# Designing an antibody Fv against TorD

The target was the chaperone protein TorD from an unclassified Desulfuromonas.

Target sequence: MLHVSQRRQLYAMFSTLFSYPDRVILEQLVSGQLLQPAQLLDQDAQLPKLAGENDLEALQVAFTDLFINRRGGVPAPPYGSVYLDAGEQLHGPSTGEVAQAYQAAGLVFEQSSTEPADFLATELEFLYFLVGKEEQGFERRDLQAAQSAVIRQARFFQRLFAPWIPEFCGRIAAEPSAHPVYAWAAARLACFCATEQEWLTKIAPE

Starting heavy chain (HC) and light chain (LC), each numbered sequentially: VH: QVQLQESGPGLVKPSETLSLTCSISGVSNLFIFISWIRQSPGKGLEWIGYITYQGFISYNPSLKSRLTISVDTSKNQFSLKITSVTAADTAVYYCASTDESDPTALHYWGQGTPVTVSS VL: EIVLTQSPATLSVSPGGRASLSCRASQSIDDDLSWYQQKPGQAPRLVIYGASNRATDISPRFSGSRSGTDFNLTISRMQSGDFAVYFCQQDYSEPLTFGQGTKLEIK

The two are predicted to dock like this:
Amino acid sequence: MLHVSQRRQLYAMFSTLFSYPDRVILEQLVSGQLLQPAQLLDQDAQLPKLAGENDLEALQVAFTDLFINRRGGVPAPPYGSVYLDAGEQLHGPSTGEVAQAYQAAGLVFEQSSTEPADFLATELEFLYFLVGKEEQGFERRDLQAAQSAVIRQARFFQRLFAPWIPEFCGRIAAEPSAHPVYAWAAARLACFCATEQEWLTKIAPE
Amino acid sequence: QVQLQESGPGLVKPSETLSLTCSISGVSNLFIFISWIRQSPGKGLEWIGYITYQGFISYNPSLKSRLTISVDTSKNQFSLKITSVTAADTAVYYCASTDESDPTALHYWGQGTPVTVSS
Amino acid sequence: EIVLTQSPATLSVSPGGRASLSCRASQSIDDDLSWYQQKPGQAPRLVIYGASNRATDISPRFSGSRSGTDFNLTISRMQSGDFAVYFCQQDYSEPLTFGQGTKLEIK
């Protein structure tokens, strides 16, 4: 059973993992700091080992080839509308639903200026924020606020997040050229998604 | 209606671990605080800590280093562990919960379970 | 840590009489104070929450009030079941703390 603070850590880890890598992210990967929360899912999980090439450019190319742009087609576009809407395209109707969920929570994300609202890292950051609101509700002994945050988590997760994550992760697993970090991350994201779906079904008010 | 019942050994040896369970029934709203409270002749009522079904935990700082509170949601059970016990830990131990009408006061109490720390 | 000082330690009241129990907080705690009744061999029972709200099934003979950091529990027309120990408890900040109690006994 994951505690609310542990769920928050995992959403933060996955949001960072599926963001475009920069020097800070690379340093956290190399040190092992970024991946420490993964032990909450599997205590015996071995963290991926970066080969002796700690080149930021190589990681950025790996990210781009897998998720953003590649000759012959992108293996695993990290946008909900590609999987949820007819036509497998960006900016589908589900993209608008995601943007509406952010606005209803009073949020604007920096990534929304350069990416569709349903970019995976942004959706994970939104869920991180909502779990943070649940935790804050408990800290302040405001059980109504905590309950409201869980209702928002369940609605967003079940309608706009969970239905596409297994296919997204499956495409990464099927890609022979996927960088080991992203193959590892996808396997763990699929596991976490299943765990969260079970939990939110149990705990969300009816 | 919410009902709570404490259980566990009534006698614990010094330096060992006190371990208690609170069974709860009649809960329709999982957004409640479950508190552990103890009462001793010398110190009166002392708040030990609380937990939620969602795993949010808060401990009394005076006990925090020896204290573990946990929940098993599948069994509707809450647990208290205090390590390295001494005679000062001899008390009647209660679990108690809030109600949806008032999230701050302890509306429901278990019957209490006496624990003696003695050789 | 917020200290709650209850007075008197013991209060003797004749049946049918009126009791007034005091609880003083060491700092401002808004209305975040509860009163509990405890009879020998029993768990505490919530009487008043939020300084002045009666708990479920508590007689209107029980009333709570606040003036600044001073809180009072008043029991009118004392009945045999009202003789017990009464504790105040604050939930304004952690650690949550209790007063040491006032024993209300028959005169």

All structures and binding outcomes here were predicted by computation, not measured.

## HC F31 and the surrounding loops

We began with a single replacement, HC F31M. This phenylalanine, in CDR-H1, lay against target F138, A146, Q147, V150 and P205. Predicted binding was far weaker, and the starting design remained the current lead. The variant could not be placed reliably on the target, but a reasonable inference was that this largely nonpolar patch preferred a broad, rigid ring to a flexible chain.

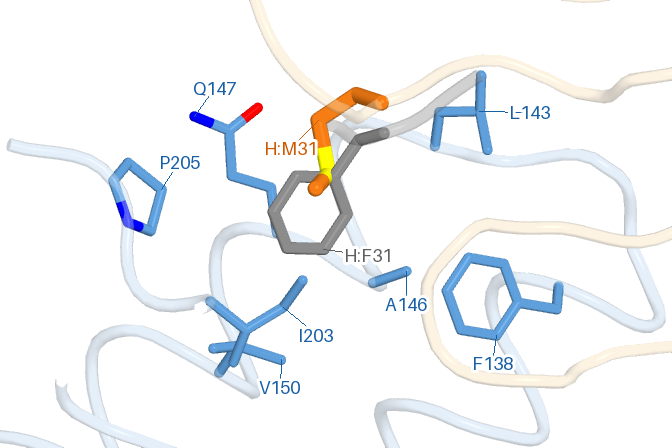
HC F31M near target F138, A146, Q147 and V150, with the old side chain gray, the new one orange and target residues blue. Dashes in these pictures mark polar contacts in a single prediction; a bond that most other predictions lack is treated as absent in the text.

What about another aromatic ring? The next variant was HC F31Y + HC Q54G + LC Y92W. Besides the F31 patch, it involved Q54 in CDR-H2, which shared a backbone-to-backbone hydrogen bond with target V4 and rested against F138, W199 and I203. LC Y92, in CDR-L3, only grazed target R141. The predicted effect was strongly negative, with no dependable binding geometry. Burying a hydroxyl or deleting the glutamine side chain might have been costly, but the three effects could not be separated.

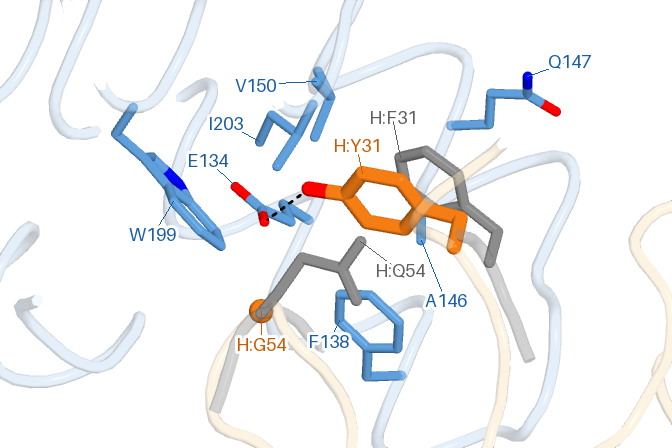
HC F31Y + HC Q54G near target F138, V150, W199 and I203.

Then came HC F31H + HC Y53E + HC Q54W, which revisited both HC positions and added a CDR-H2 tyrosine that lightly brushed target M1, W199 and I203. Predicted binding fell sharply. No trustworthy complex emerged, so we could only suspect that histidine and glutamate were too polar for these surroundings, or tryptophan too bulky.

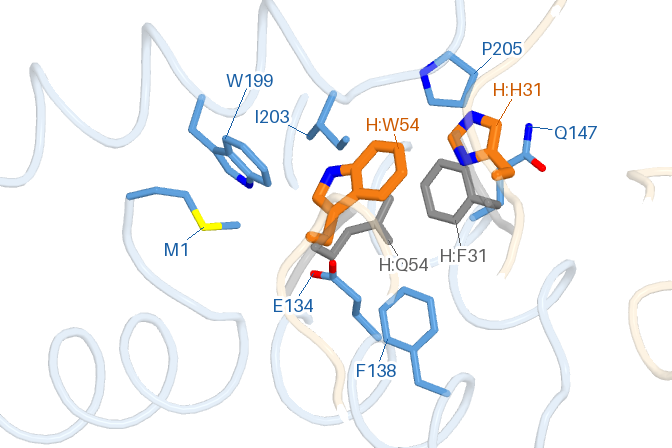
HC F31H + HC Q54W near target F138, Q147, W199 and I203.

HC S101D took us to CDR-H3, and to a serine with no consistent target contact. Predicted binding was stronger, and this variant became the current lead. The aspartate made no lasting contact either, but the backbone of LC Y92 gained a hydrogen bond to target R141. An indirect adjustment of the loops was possible, though the contacts at position 101 did not explain the gain.

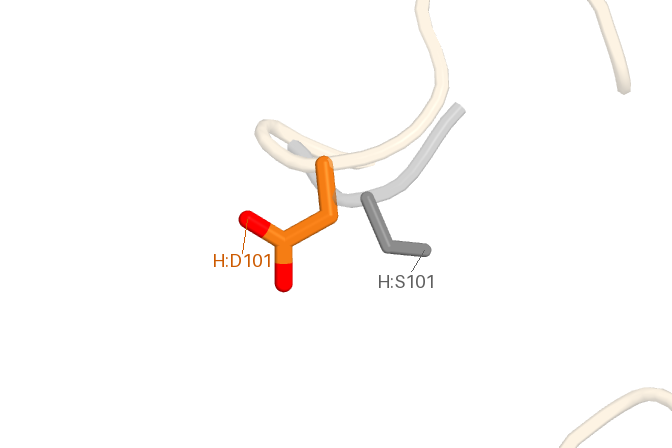
HC S101D, with no target residue near enough to be drawn.

## The residues around target F138

With HC D101 carried forward, the next variant was HC F31I + HC F33W + HC Q54T. All three original residues touched target F138, and F33, in CDR-H1, also reached target R141 and L143. The predicted effect was large and negative. With no reliable structure to inspect, a poor fit was only a plausible guess: three side chains around one target ring had changed shape together.

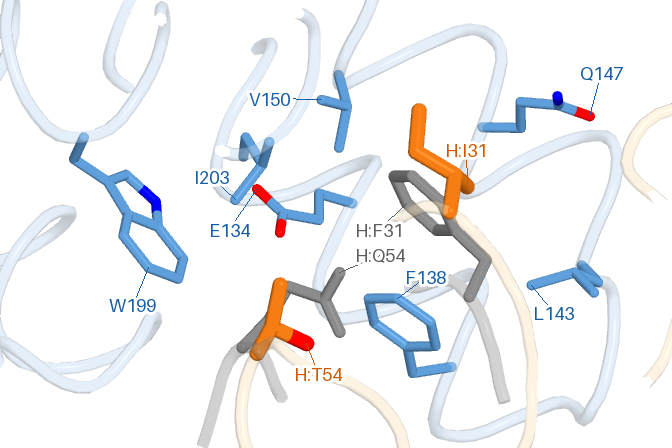
HC F31I + HC Q54T near target F138, L143, V150 and W199.

In HC I32W + HC Q54F + HC F56V, the glutamine beside target W199 changed along with two other residues. I32, in CDR-H1, skimmed target L143, while F56, in CDR-H2, lay across target E135, F138 and E139. Binding was predicted to be much weaker, and the placement of the antibody was uncertain. Valine may have covered too little surface, or the two added rings may have crowded their neighbors.

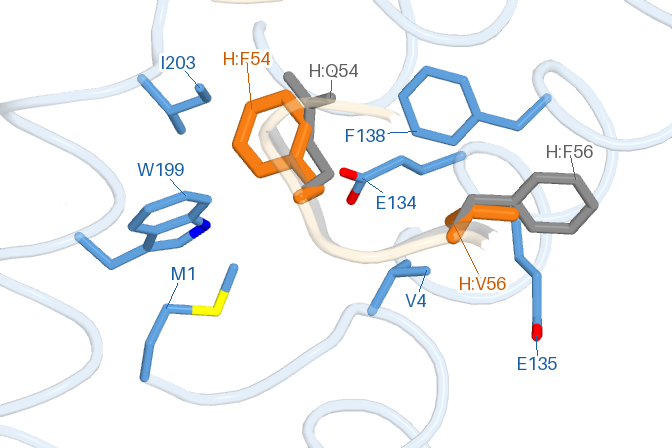
HC Q54F + HC F56V near target V4, E135, F138 and W199.

Next, HC F31L + HC F56L + HC I57D exchanged two rings that touched target F138 for leucines, and put a charge in place of a CDR-H2 isoleucine that grazed target residue H3. Predicted binding dropped steeply, but this time there were contacts to read.

HC L31 touched target F138, L143 and Q147, without reaching A146, V150 or P205. HC L56 lost target E135, and HC D57 found no stable partner. Elsewhere, HC F33, T52 and Q54 lost their packing against target L143, F138 and W199, respectively. The pattern suggested that hydrophobicity alone was not enough to fill this surface, although the aspartate could also have contributed.

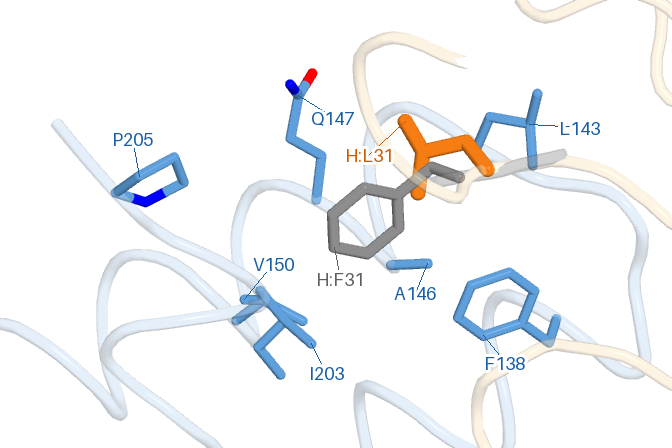
HC F31L near target F138, L143, A146, Q147 and V150.

## CDR-L3 and CDR-H2

LC L96R changed a CDR-L3 leucine that made only glancing contact with target R141. The predicted effect was negative. The new arginine sat close to R141, and two interactions disappeared: the hydrogen bond from LC Y92 to R141, and the packing of HC Q54 against target W199. Repulsion between the two positive charges was the likely cause.

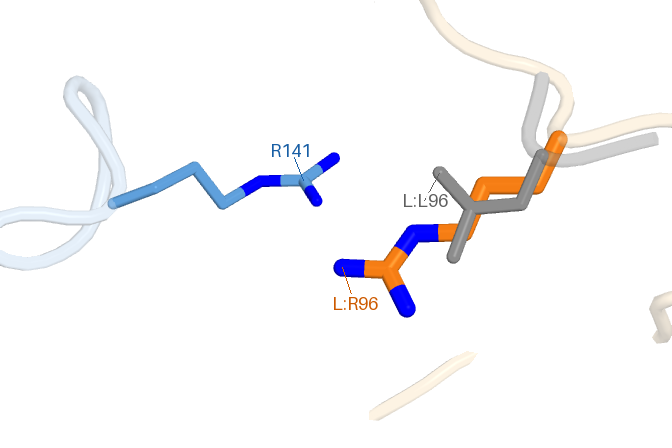
LC L96R beside target R141.

HC F31L + HC Y50M + HC Q54F altered two residues seated against target F138, plus Y50, a CDR-H2 tyrosine at the fringe of target F138 and R141. Predicted binding came out far weaker than for the current lead. No arrangement was convincing enough to interpret, though the result fitted the idea that HC positions 31 and 54 were sensitive to shape.

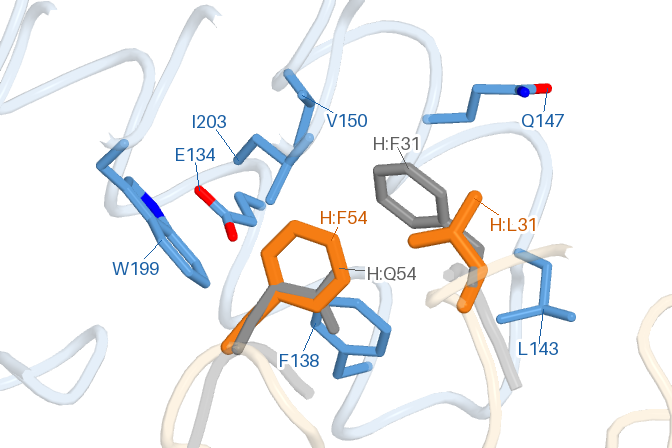
HC Q54F + HC F31L near target F138, V150, W199 and I203.

That brought us to HC F56Y + HC P103S + LC L96F. HC F56 covered target E135, F138 and E139; HC P103, in CDR-H3, leaned on target L143; and LC L96 just reached target R141. The predicted effect was positive, and all three replacements joined HC D101 in the current lead.

HC Y56 kept the same three partners, HC S103 had no persistent contact, and LC F96 now pressed against R141. The backbone of framework residue HC T73 gained a hydrogen bond to target K202, while HC F31 lost target P205. An aromatic face can pair well with arginine, and tyrosine offered a ring with a polar edge near two glutamates. Either might have helped, but neither was tested alone.

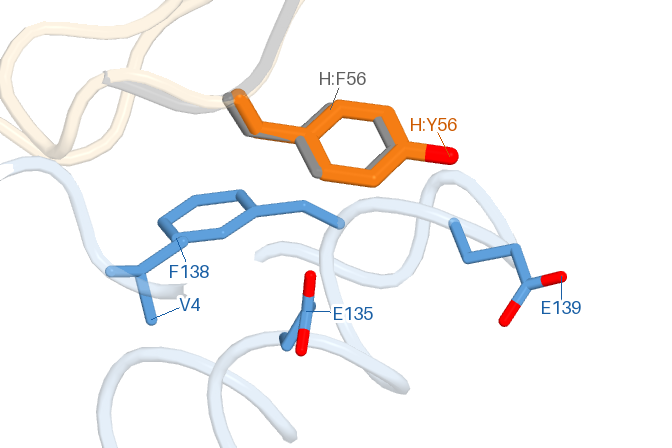
HC F56Y near target V4, E135, F138 and E139.

On that background, HC Y50L + HC T52Y + HC Q54L reworked CDR-H2. Y50 lightly touched target F138 and R141, T52 sat against F138, and Q54 engaged target V4, F138, W199 and I203. Much weaker binding was predicted, without a credible complex. Perhaps tyrosine was too large for the threonine's space, or leucine was a poor substitute for glutamine's partly polar side chain.

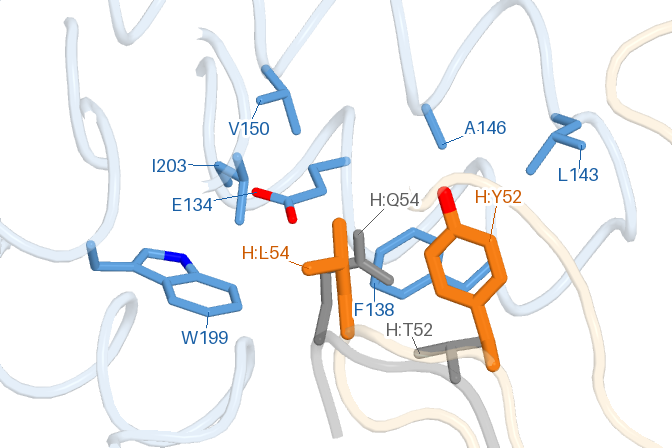
HC Q54L + HC T52Y near target E134, F138, W199 and I203.

HC F31I + HC Y56K + LC F96Q replaced three rings. HC F31 then contacted target F138, A146, Q147, V150 and I203, HC Y56 spanned target E135, F138 and E139, and LC F96 lay against target R141. The predicted effect was heavily negative, and no binding mode could be trusted. Lysine might have seemed a natural partner for the glutamates, but any attraction apparently failed to offset the lost aromatic surface.

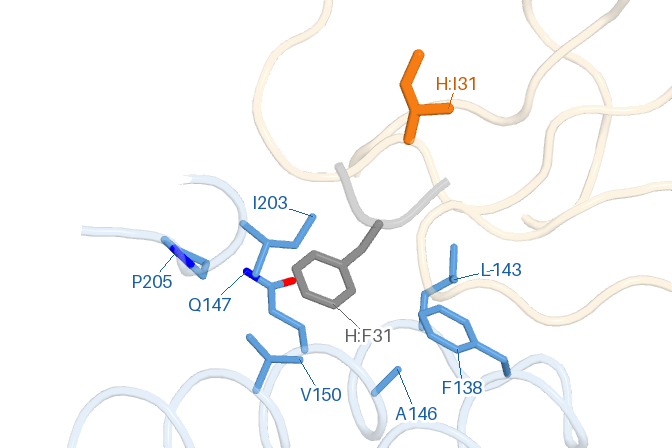
HC F31I near target F138, A146, Q147, V150 and I203.

## The surface from target F138 to L143

We then had HC L30F + HC F33Y + HC L106F. In CDR-H1, L30 touched target I203, and F33 met target F138, R141 and L143. L106, in CDR-H3, had no regular target partner. Predicted binding grew stronger, and this variant took over as the current lead.

HC F30 stayed on I203, and HC F106 still made no steady contact. HC Y33 preserved its packing and added a hydrogen bond to the backbone of target F138. Meanwhile, HC S103 settled against target R141, and HC T73 lost a contact with target M1. The tyrosine hydroxyl was an appealing explanation, since it added a polar bond without giving up the ring, but the credit belonged to the three replacements together.

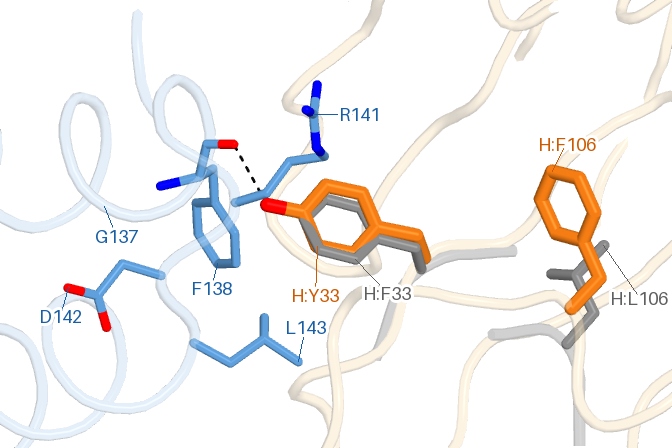
HC F33Y + HC L106F with target F138, R141 and L143.

HC Y33F + HC Y56L + LC F96L restored two starting residues and put leucine at HC position 56, where tyrosine now touched target V4, E135, F138 and E139. HC Y33 had supplied the hydrogen bond to F138, and LC F96 the ring against R141. Predicted binding was far weaker. The modelled antibody adopted a different pose, with HC L56 against target Y102, L107, T122 and F126, and neither restored residue in steady contact. Weakening three contacts together may have made the original site less favorable.

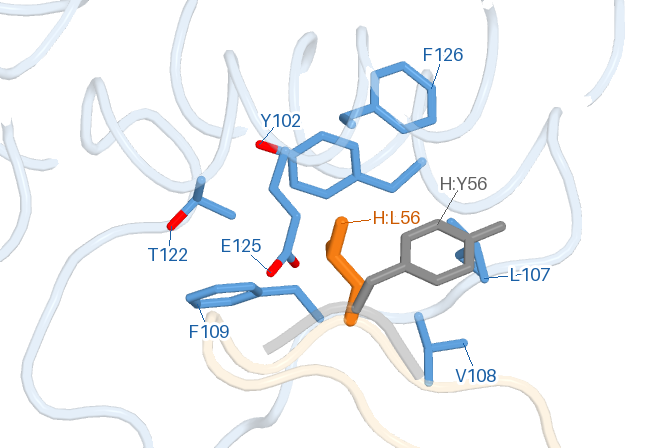
HC Y56L with target Y102, L107, T122 and F126.

HC D99F changed a single CDR-H3 aspartate that had only a faint contact with target L143. The predicted effect was strongly negative, leaving the antibody without a well-defined position. So marginal a contact did not explain the loss. The aspartate may have supported the loop's shape, or there may have been no room for a ring.

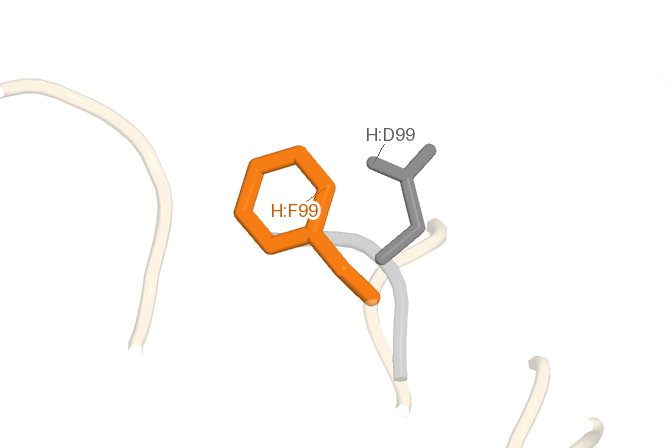
HC D99F, with no target residue close enough to appear.

HC Y50F removed the hydroxyl from the CDR-H2 tyrosine that brushed target F138 and R141. Predicted binding was essentially unchanged, and the current lead kept its tyrosine. The phenylalanine made no sustained target contact, and the hydroxyl seemed to have contributed little.

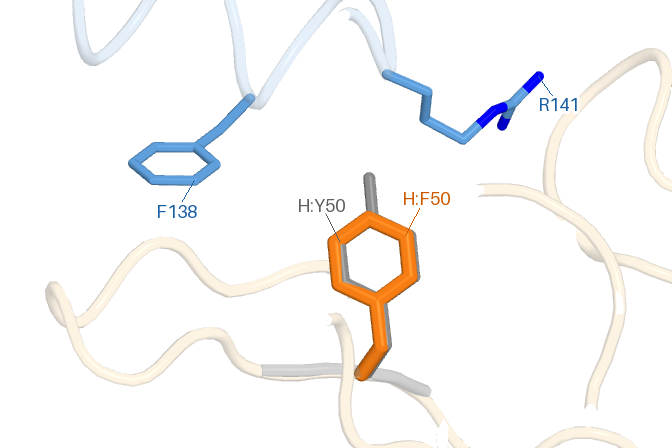
HC Y50F near target F138 and R141.

## What this target wanted from a binder

The best design overall carried HC L30F + HC F33Y + HC F56Y + HC S101D + HC P103S + HC L106F + LC L96F. Its predicted binding was far stronger than at the start, and its interface was modelled with confidence.

Final sequences: VH: QVQLQESGPGLVKPSETLSLTCSISGVSNFFIYISWIRQSPGKGLEWIGYITYQGYISYNPSLKSRLTISVDTSKNQFSLKITSVTAADTAVYYCASTDEDDSTAFHYWGQGTPVTVSS VL: EIVLTQSPATLSVSPGGRASLSCRASQSIDDDLSWYQQKPGQAPRLVIYGASNRATDISPRFSGSRSGTDFNLTISRMQSGDFAVYFCQQDYSEPFTFGQGTKLEIK

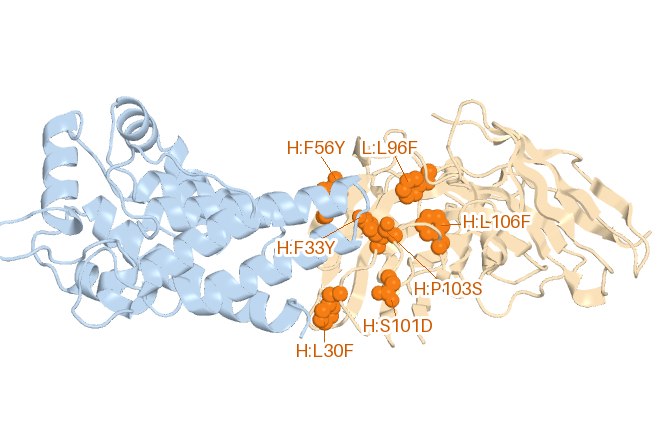
The whole final complex, with the target pale blue, the binder pale orange and side chains that differ from the start as orange spheres.

So what did the predictions favor? First, they favored aromatic rings around target F138: phenylalanine at HC 31, reaching across target A146, Q147 and V150; tyrosine at HC 33, bonding to the target backbone; and tyrosine or phenylalanine at HC 56. A small HC T52 and a hydrophobic HC 30 completed this surface, together with HC Q54, which paired its backbone with target V4 and lay against W199 and I203. Every variant that replaced HC F31 or Q54 had far weaker predicted binding, although Q54 was never changed alone.

Second, they favored surrounding target R141 with complementary partners. In the best design these were a salt bridge from LC E94, backbone hydrogen bonds from LC D91 and Y92, the ring of LC F96, and a hydrogen bond from HC S103 to the arginine's backbone. Aspartate was also preferred at HC 99 and 101, for reasons the contacts did not reveal.

The predictions argued against a positive charge beside target R141, a bulky ring at HC 99, and trading the aromatic side chains around target F138 for aliphatic ones. The favorable variants kept those rings and added contacts around them.